# Nanobody variants against a Paenibacillus conserved domain protein

The target was a conserved domain protein from Paenibacillus.

Target sequence: MLVKWLEPVIESECEEINDQLLHNENGEVYSSVITIIKKNVNLDENESYELENCFLVAIRNAVEVSYRKGLIDGISIYRK

Starting nanobody, numbered sequentially along the chain: EVQLVESGGGLVQPGGSLTLSCAASGFSVSSNTMAWYRQAPGKKRELVAGIGVFGITKYMDSVKGRFTISRDNAKNSVYLQMNSLRAEDTAVYYCATERVPPGEVYPVWGQGTLVTVSS

This is the structural model for those sequences.
Amino acid sequence: MLVKWLEPVIESECEEINDQLLHNENGEVYSSVITIIKKNVNLDENESYELENCFLVAIRNAVEVSYRKGLIDGISIYRK
Amino acid sequence: EVQLVESGGGLVQPGGSLTLSCAASGFSVSSNTMAWYRQAPGKKRELVAGIGVFGITKYMDSVKGRFTISRDNAKNSVYLQMNSLRAEDTAVYYCATERVPPGEVYPVWGQGTLVTVSS
């Protein structure tokens, strides 16, 4: 739906939002989750690495989906 | 634009050491899982070492104890310290980001730097 030449701008903005989210309270939430898990099970380094990647993917996907949706909705409202 | 530039490769004797560097631009290494991969001629590219956003590291078994991945957020750079090098470590080494949206794998790669371990 969005024009293809906007893709570099979308990518840049999503990277900026993702960086801000990882270095605010969401980074603290991740640390808290890891602390709770480690009190109950031992995670080896491979498991810890993969768990972090799952968290990062979830945040990155949510940012991208939400940003694109907001951009599309904003354009639609403006043109009405 | 996201860009990764590897450097530090060269010819080294077995038992020697090298430090590979990866300079990133267009994104923050502090917010991305970073990795070093390698590919020897005729072989598949394989993960050598990874470092997560919160500092968790991972190494392939054959390099554990010999290689160390590190990150310098102020320089937006990633490093691979390689010690006790062996002939089987000869490969092109690639720096990569790990960007994995659901259903996709999206590593961004550099051009690679050649490491040759030969007597």
């Amino acid at each position: 739906m969005l024009v293809k030449w906007l893709e570099p701008v979308i990518e840049s903005e999503c990277e900026e939002i993702n960086d801000q989210l990882l270095h605010n309270e969401n980074g603290e939430v991740y640390s808290s989750v890891i602390t709770i898990i480690k009190k109950n099970v031992n995670l080896d380094e491979n498991e810890s690495y993969e768990l972090e990647n799952c968290f990062l993917v979830a945040i990155r996907n949510a940012v991208e989906v939400s940003y694109r949706k907001g951009l599309i909705d904003g354009i639609s409202i403006y043109r009405k | 634009e996201v860009q990764l530039v590897e450097s530090g490769g060269g010819l080294v004797q077995p038992g020697g050491s090298l430090t590979l560097s990866c300079a990133a631009s267009g994104f923050s290494v502090s917010s991305n899982t970073m990795a070093w991969y390698r590919q020897a001629p005729g072989k598949k590219r394989e993960l050598v070492a990874g470092i997560g956003v919160f500092g968790i590291t991972k190494y392939m078994d054959s390099v554990k104890g010999r290689f160390t991945i590190s990150r310098d957020n102020a320089k937006n750079s990633v490093y691979l310290q390689m010690n006790s090098l062996r002939a089987e470590d000869t490969a092109v080494y690639y720096c990569a980001t790990e960007r994995v949206p659901p259903g996709e794998v999206y590593p961004v790669w550099g051009q690679g730097t050649l490491v040759t371990v030969s007597s």

All structures and changes in binding were computed by structure prediction, and none was measured at the bench.

## 1. R99Y

R99, in the binder's CDR3, formed a salt bridge with target E15 while lying against the like-charged target R60. With tyrosine there, predicted binding was weaker, and the starting design remained the parent sequence. The mutant could not be placed reliably on the target, so blaming the lost positive charge was only an inference.

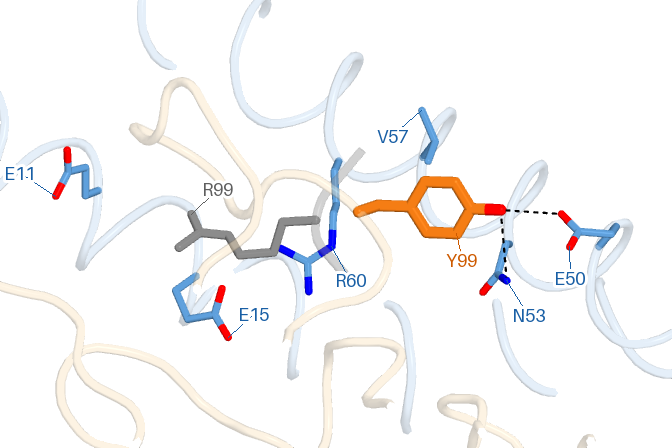
R99Y, with the old side chain in gray, the new one in orange, and target E11, E15, E50, N53, V57 and R60 in blue. Here and below, any dashes link polar atoms that lie close in one sampled model; the description keeps to bonds found in a majority of the models.

## 2. F54S and P102Y

In CDR2, F54 rested against target G27, Y30, E52 and F55, while P102 in CDR3 only grazed target N61. Together the mutations were predicted to be advantageous, and this mutant became the parent sequence.

S54 kept a backbone hydrogen bond to target E52 and added one through its hydroxyl. Y102 lay against target R68 and hydrogen bonded to it and to E7, with a backbone bond to E64. Both new side chains offered polar partners to charged target residues, but their contributions could not be separated.

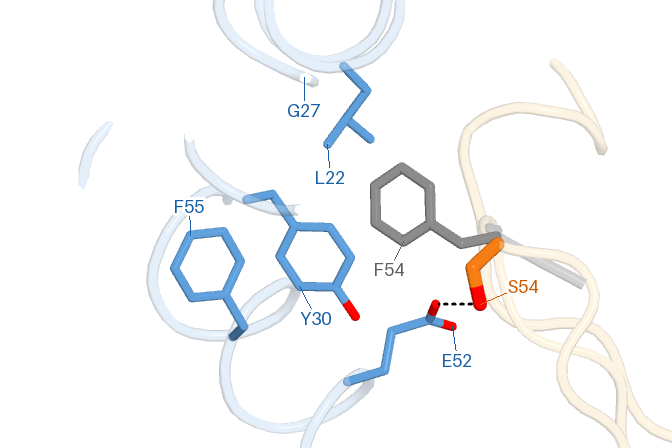
F54S beside target L22, G27, Y30, E52 and F55.

## 3. G52T

The binder's G52, in CDR2, made only glancing contact with target Y49 and E52. Threonine improved the modelled interface greatly and was carried forward.

T52 nestled against both residues and hydrogen bonded to target E52. Nearby, binder S54 gained contacts with target I34 and K38, and binder I56 also reached K38. Threonine probably filled a small gap and seated the whole loop better, its methyl suited to packing and its hydroxyl to a carboxylate.

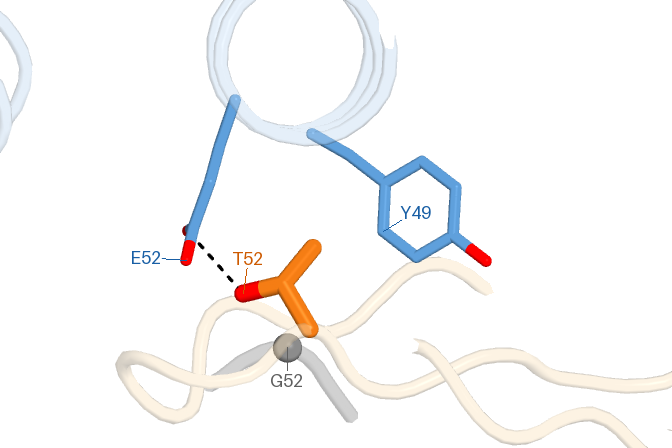
G52T with target Y49 and E52.

## 4. R99G

Binder R99 still paired with target E15, close to target R60. Removing its side chain was predicted to be harmful, so arginine stayed. G99 had no persistent contact with the target, and a new hydrogen bond from binder E98 to target Y49 did not compensate. Taken with R99Y, this suggested that the salt bridge outweighed any repulsion between the arginines.

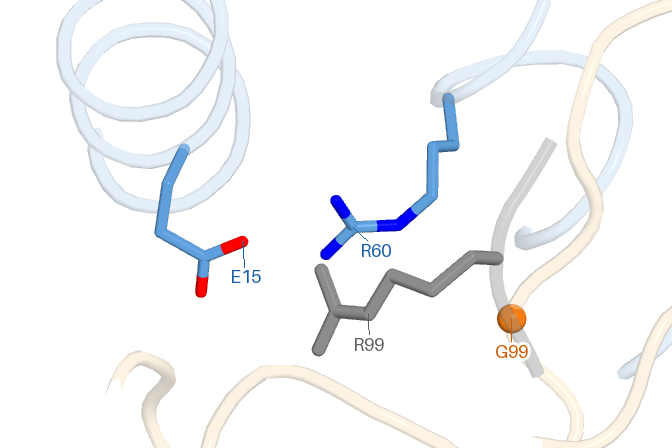
R99G near target E15 and R60.

## 5. E98L

E98 in CDR3 hydrogen bonded to target N53. Leucine was predicted to be tolerated, with no clear gain, and was not kept. L98 merely brushed target N53, V57 and R60, so the glutamate's bond seemed dispensable and the leucine apparently found little to bury itself against.

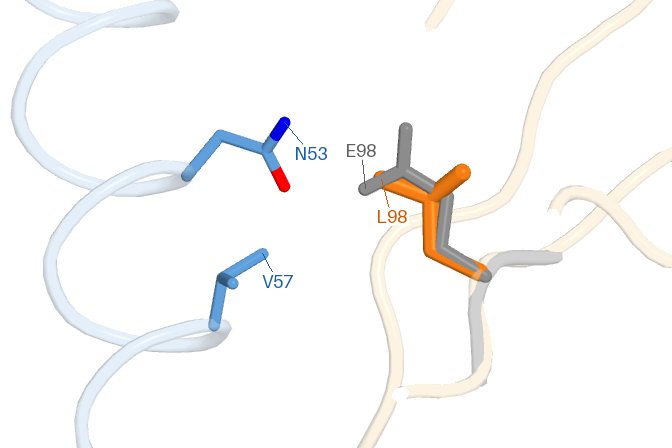
E98L alongside target N53 and V57.

## 6. G50Y

G50 in CDR2 was just within reach of target Y49. With tyrosine in its place the modelled interface deteriorated sharply, and the parent sequence stood.

The new ring did lie against target Y49, but binder T33 lost its packing and hydrogen bond with target N53, and binder S31 lost its backbone bond to target N18. The added bulk probably shifted CDR1 out of position, a reminder that a local contact can carry a cost elsewhere.

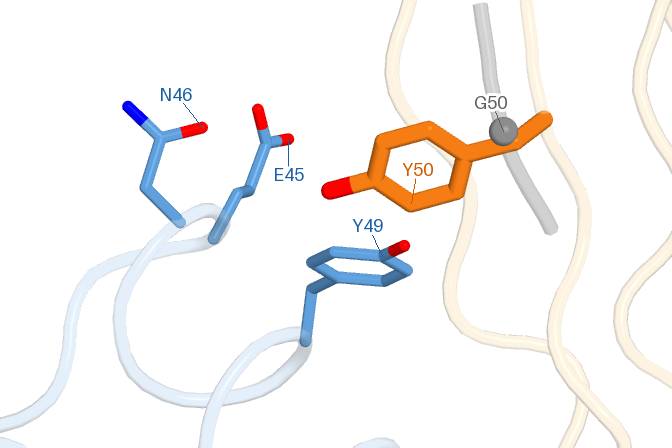
G50Y next to target E45, N46 and Y49.

## 7. S30L

S30 in CDR1 made a backbone hydrogen bond with target H23. Predicted binding was stronger with leucine, which joined the parent sequence.

L30 made the same backbone bond and nothing new. Elsewhere, binder S54 gained a backbone bond to target Y30, while binder V53 and E98 lost their bonds to target E52 and N53, respectively. These contacts did not explain the gain.

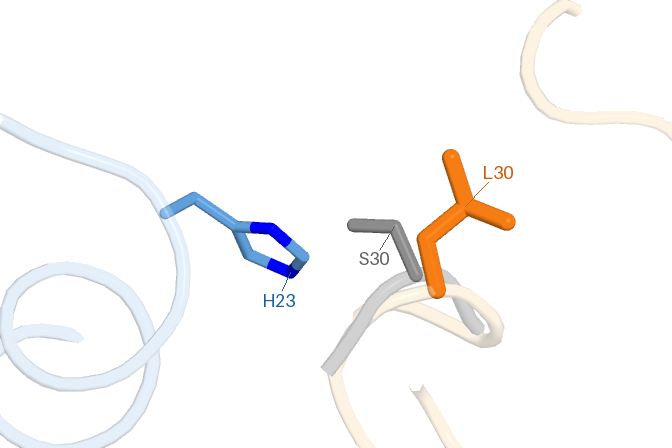
S30L with target H23.

## 8. T52G and Y102L

Binder T52 sat against target Y49 and E52, bonding to the latter, and binder Y102 bonded to target E7 while leaning on R68. The double mutation was predicted to be severely damaging and was dropped.

G52 scarcely reached the target, and binder S54 lost its contacts with target Y30 and I34. L102 still lay against target R68 but had no hydroxyl for E7. Given the large effect of G52T alone, its reversal was probably a major cause, although the leucine may have contributed.

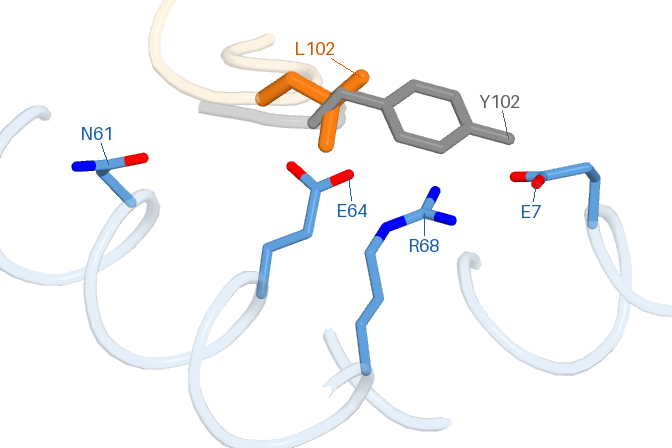
Y102L among target E7, N61, E64 and R68.

## 9. S54T

Binder S54 made backbone bonds with target Y30, K38 and E52, touched I34, and offered its hydroxyl to E52. Threonine weakened predicted binding, so serine was retained.

T54 preserved the bonds to target E52 and pressed against Y30, but gave up the I34 contact and the backbone bonds with Y30 and K38. An extra methyl was apparently enough to alter how this turn sat.

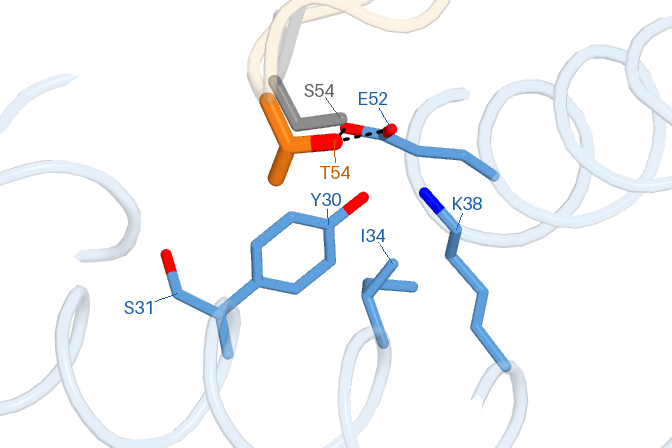
S54T surrounded by target Y30, S31, I34, K38 and E52.

## 10. V53I

V53 in CDR2 occupied a hydrophobic patch formed by target L22, Y30 and L56. The modelled interface deteriorated with isoleucine, and the mutant was set aside.

I53 gained a backbone bond to target E52 but no longer met L22, and binder S31 and S54 lost backbone bonds to target N18 and Y30, respectively. The patch seemed to fit valine too closely to take a longer side chain without rearranging.

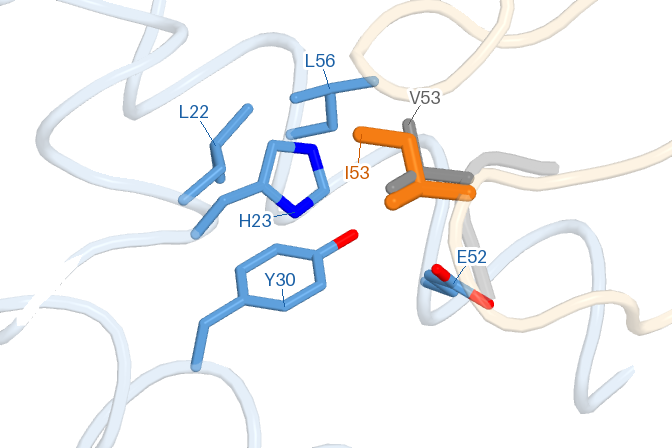
V53I facing target L22, H23, Y30, E52 and L56.

## 11. S31T and Y102S

The binder's S31 hydrogen bonded to target D19 and H23, with a backbone bond to N18, while binder Y102 engaged target E7 and R68. This pair was predicted to be harmful, and neither mutation was adopted.

T31 exchanged the serine's bonds for others with target E15 and R60, and rested against D19 and L22. S102 made no lasting contact, presumably being too short. Either change could have caused the decline.

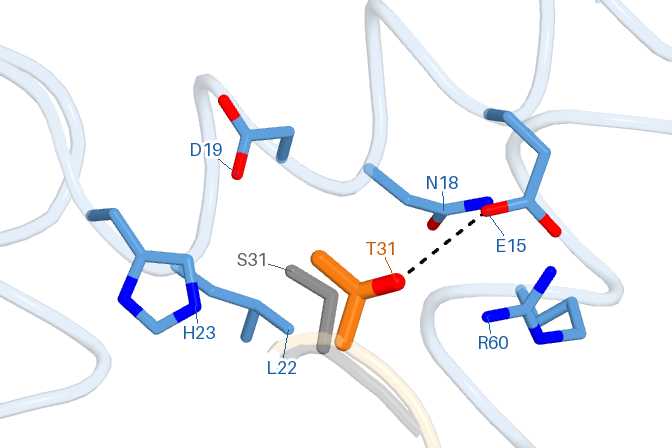
S31T with target E15, N18, D19, L22, H23 and R60.

## 12. T33R and K58I

T33 in CDR1 touched and hydrogen bonded to target N53. K58 in CDR2 ran along target N46 and Y49 to a salt bridge with E50. Predicted binding was weaker for the double mutant, leaving the parent sequence unchanged.

R33 took over the salt bridge to target E50 and contacted Y49 and N53, while I58 lay against target E45 and Y49. Supplying the charge from another loop apparently did not match the original arrangement, though this mutant alone could not apportion the loss.

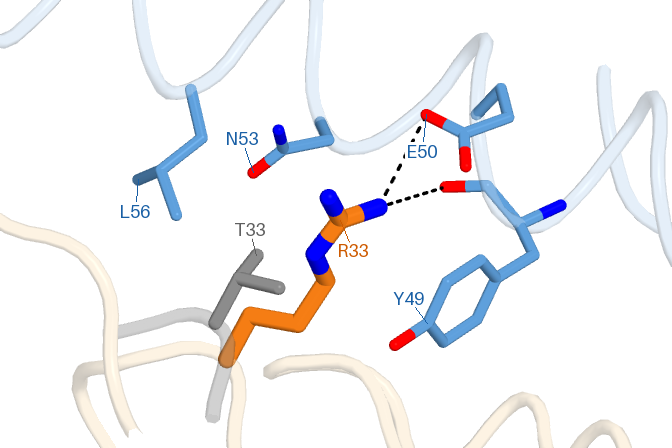
T33R beside target Y49, E50, N53 and L56.

## 13. K58Y

Here binder K58, the partner of target N46, Y49 and E50, was changed on its own. Tyrosine was predicted to be damaging and was not carried forward. Y58 maintained the packing with target N46 and Y49 but could not form the salt bridge to E50, which pointed to charge as the lysine's main advantage.

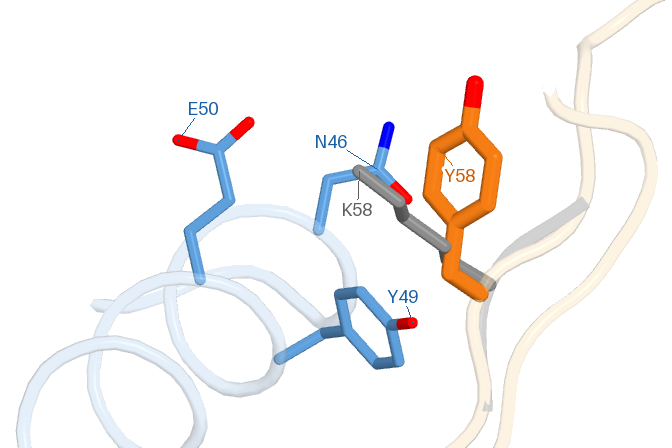
K58Y near target N46, Y49 and E50.

## 14. L30R and P101R

Binder L30 had a backbone bond with target H23, and P101 in CDR3 only skimmed target E64 and R68. The arginines left predicted binding essentially unchanged, so the parent sequence was kept.

R30 retained the backbone bond and formed a salt bridge with target D19. R101 paired with target E11 but also approached the positive R68. That repulsion, or the cost of ordering and desolvating long charged side chains, may have cancelled the benefit of the new pairs.

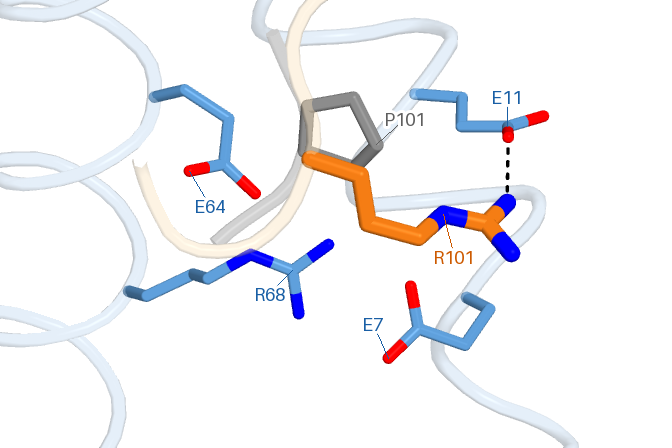
P101R among target E7, E11, E64 and R68.

## 15. T52F

Binder T52 contacted target Y49 and hydrogen bonded to target E52. Phenylalanine made predicted binding far weaker and was rejected. No dependable arrangement of the complex emerged. The ring was probably too large for a space that suited threonine, and it offered the glutamate no hydrogen bond.

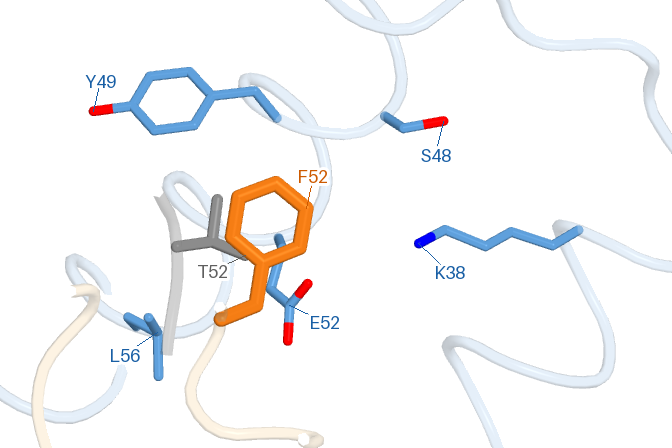
T52F with target K38, S48, Y49, E52 and L56.

## 16. L30W and G50Y

Binder L30 made its backbone bond with target H23, and binder G50 lay at the edge of target Y49. Aromatic residues at both positions were predicted to be very harmful, and the parent sequence stood.

The mutant's placement was too uncertain for contacts to be read. G50Y had already fared very badly alone and could have accounted for this result, so little was learned about tryptophan.

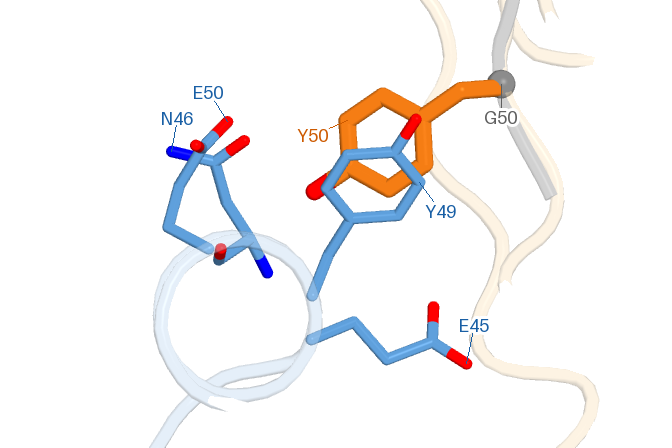
G50Y, with the mutant laid onto the earlier design's pose, beside target E45, N46, Y49 and E50.

## 17. S31Q and V53Y

Binder S31 bonded with target N18, D19 and H23, and binder V53 sat against target L22, Y30 and L56. The modelled interface deteriorated drastically, and both mutations were discarded.

Again the prediction gave no trustworthy binding mode. Each mutation enlarged a small, closely surrounded residue, so crowding was plausible at either site.

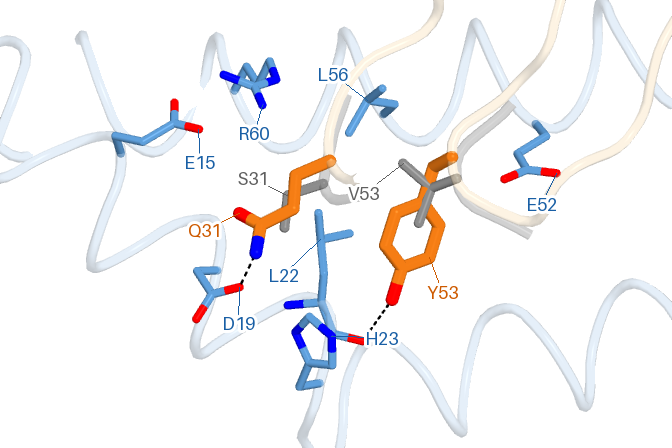
S31Q and V53Y with target E15, D19, L22, H23, E52, L56 and R60.

## 18. K58I

Binder K58, lying along target N46 and Y49 and paired with E50, became isoleucine, this time with binder T33 intact. Predicted binding was weaker, and lysine stayed.

I58 contacted target E45, N46 and Y49 but left E50 without its salt bridge. As with tyrosine, packing seemed a poor substitute for charge, and this loss could also have explained the earlier double mutant with T33R.

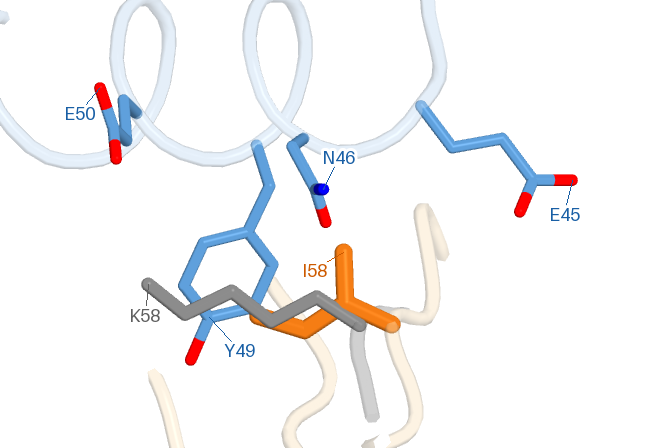
K58I alongside target E45, N46, Y49 and E50.

## 19. G26N

G26 in CDR1 made marginal contact with target E15. Asparagine was predicted to be harmless but brought no advantage, and it was not adopted. N26 engaged that glutamate no more than glycine had, as expected of a position on the rim of the interface.

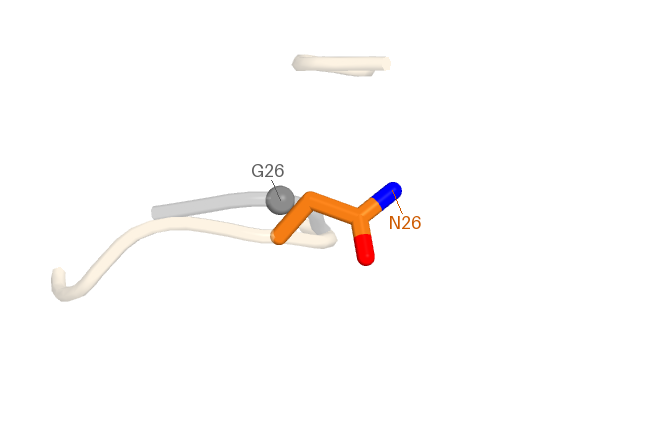
G26N, with no target residue close enough to be drawn.

## The best design and what the target favored

The best design carried S30L, G52T, F54S and P102Y. Its predicted binding was far stronger than that of the starting nanobody, and its interface was modelled with confidence.

Final sequence: EVQLVESGGGLVQPGGSLTLSCAASGFSVLSNTMAWYRQAPGKKRELVAGITVSGITKYMDSVKGRFTISRDNAKNSVYLQMNSLRAEDTAVYYCATERVPYGEVYPVWGQGTLVTVSS

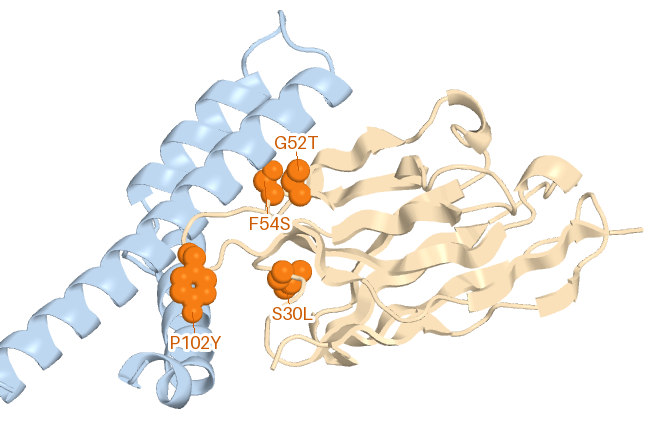
The whole final complex, with the target in pale blue, the binder in pale orange, and the side chains that differ from the start as orange spheres.

Against this helical surface, the predictions favored a compact, closely fitted CDR2. The clearest preference was for threonine at binder position 52, which packed against target Y49 and bonded to target E52, where glycine seemed too small and phenylalanine too large. Valine at binder position 53 suited the patch of target L22, Y30 and L56 better than isoleucine. Serine was preferred to threonine at binder position 54, and glycine strongly preferred to tyrosine at 50.

Around that core, the predictions favored positive side chains at binder positions 58 and 99, facing target E50 and E15. In CDR1, the small polar S31 bonded to target D19 and H23, and T33 to target N53, while CDR3's Y102 spanned target E7 and R68. These last three binder positions were only ever changed in double mutants, so their preferences were less certain. Leucine was favored over serine at binder position 30 for no evident reason, whereas positions 26 and 98 accepted the substitutions tried.

The predictions argued against adding bulk at binder positions 50 and 52 to 54, and against giving up either salt bridge. They also gave no reward for a new contact in itself, particularly when it came at the expense of hydrogen bonds in a neighboring loop.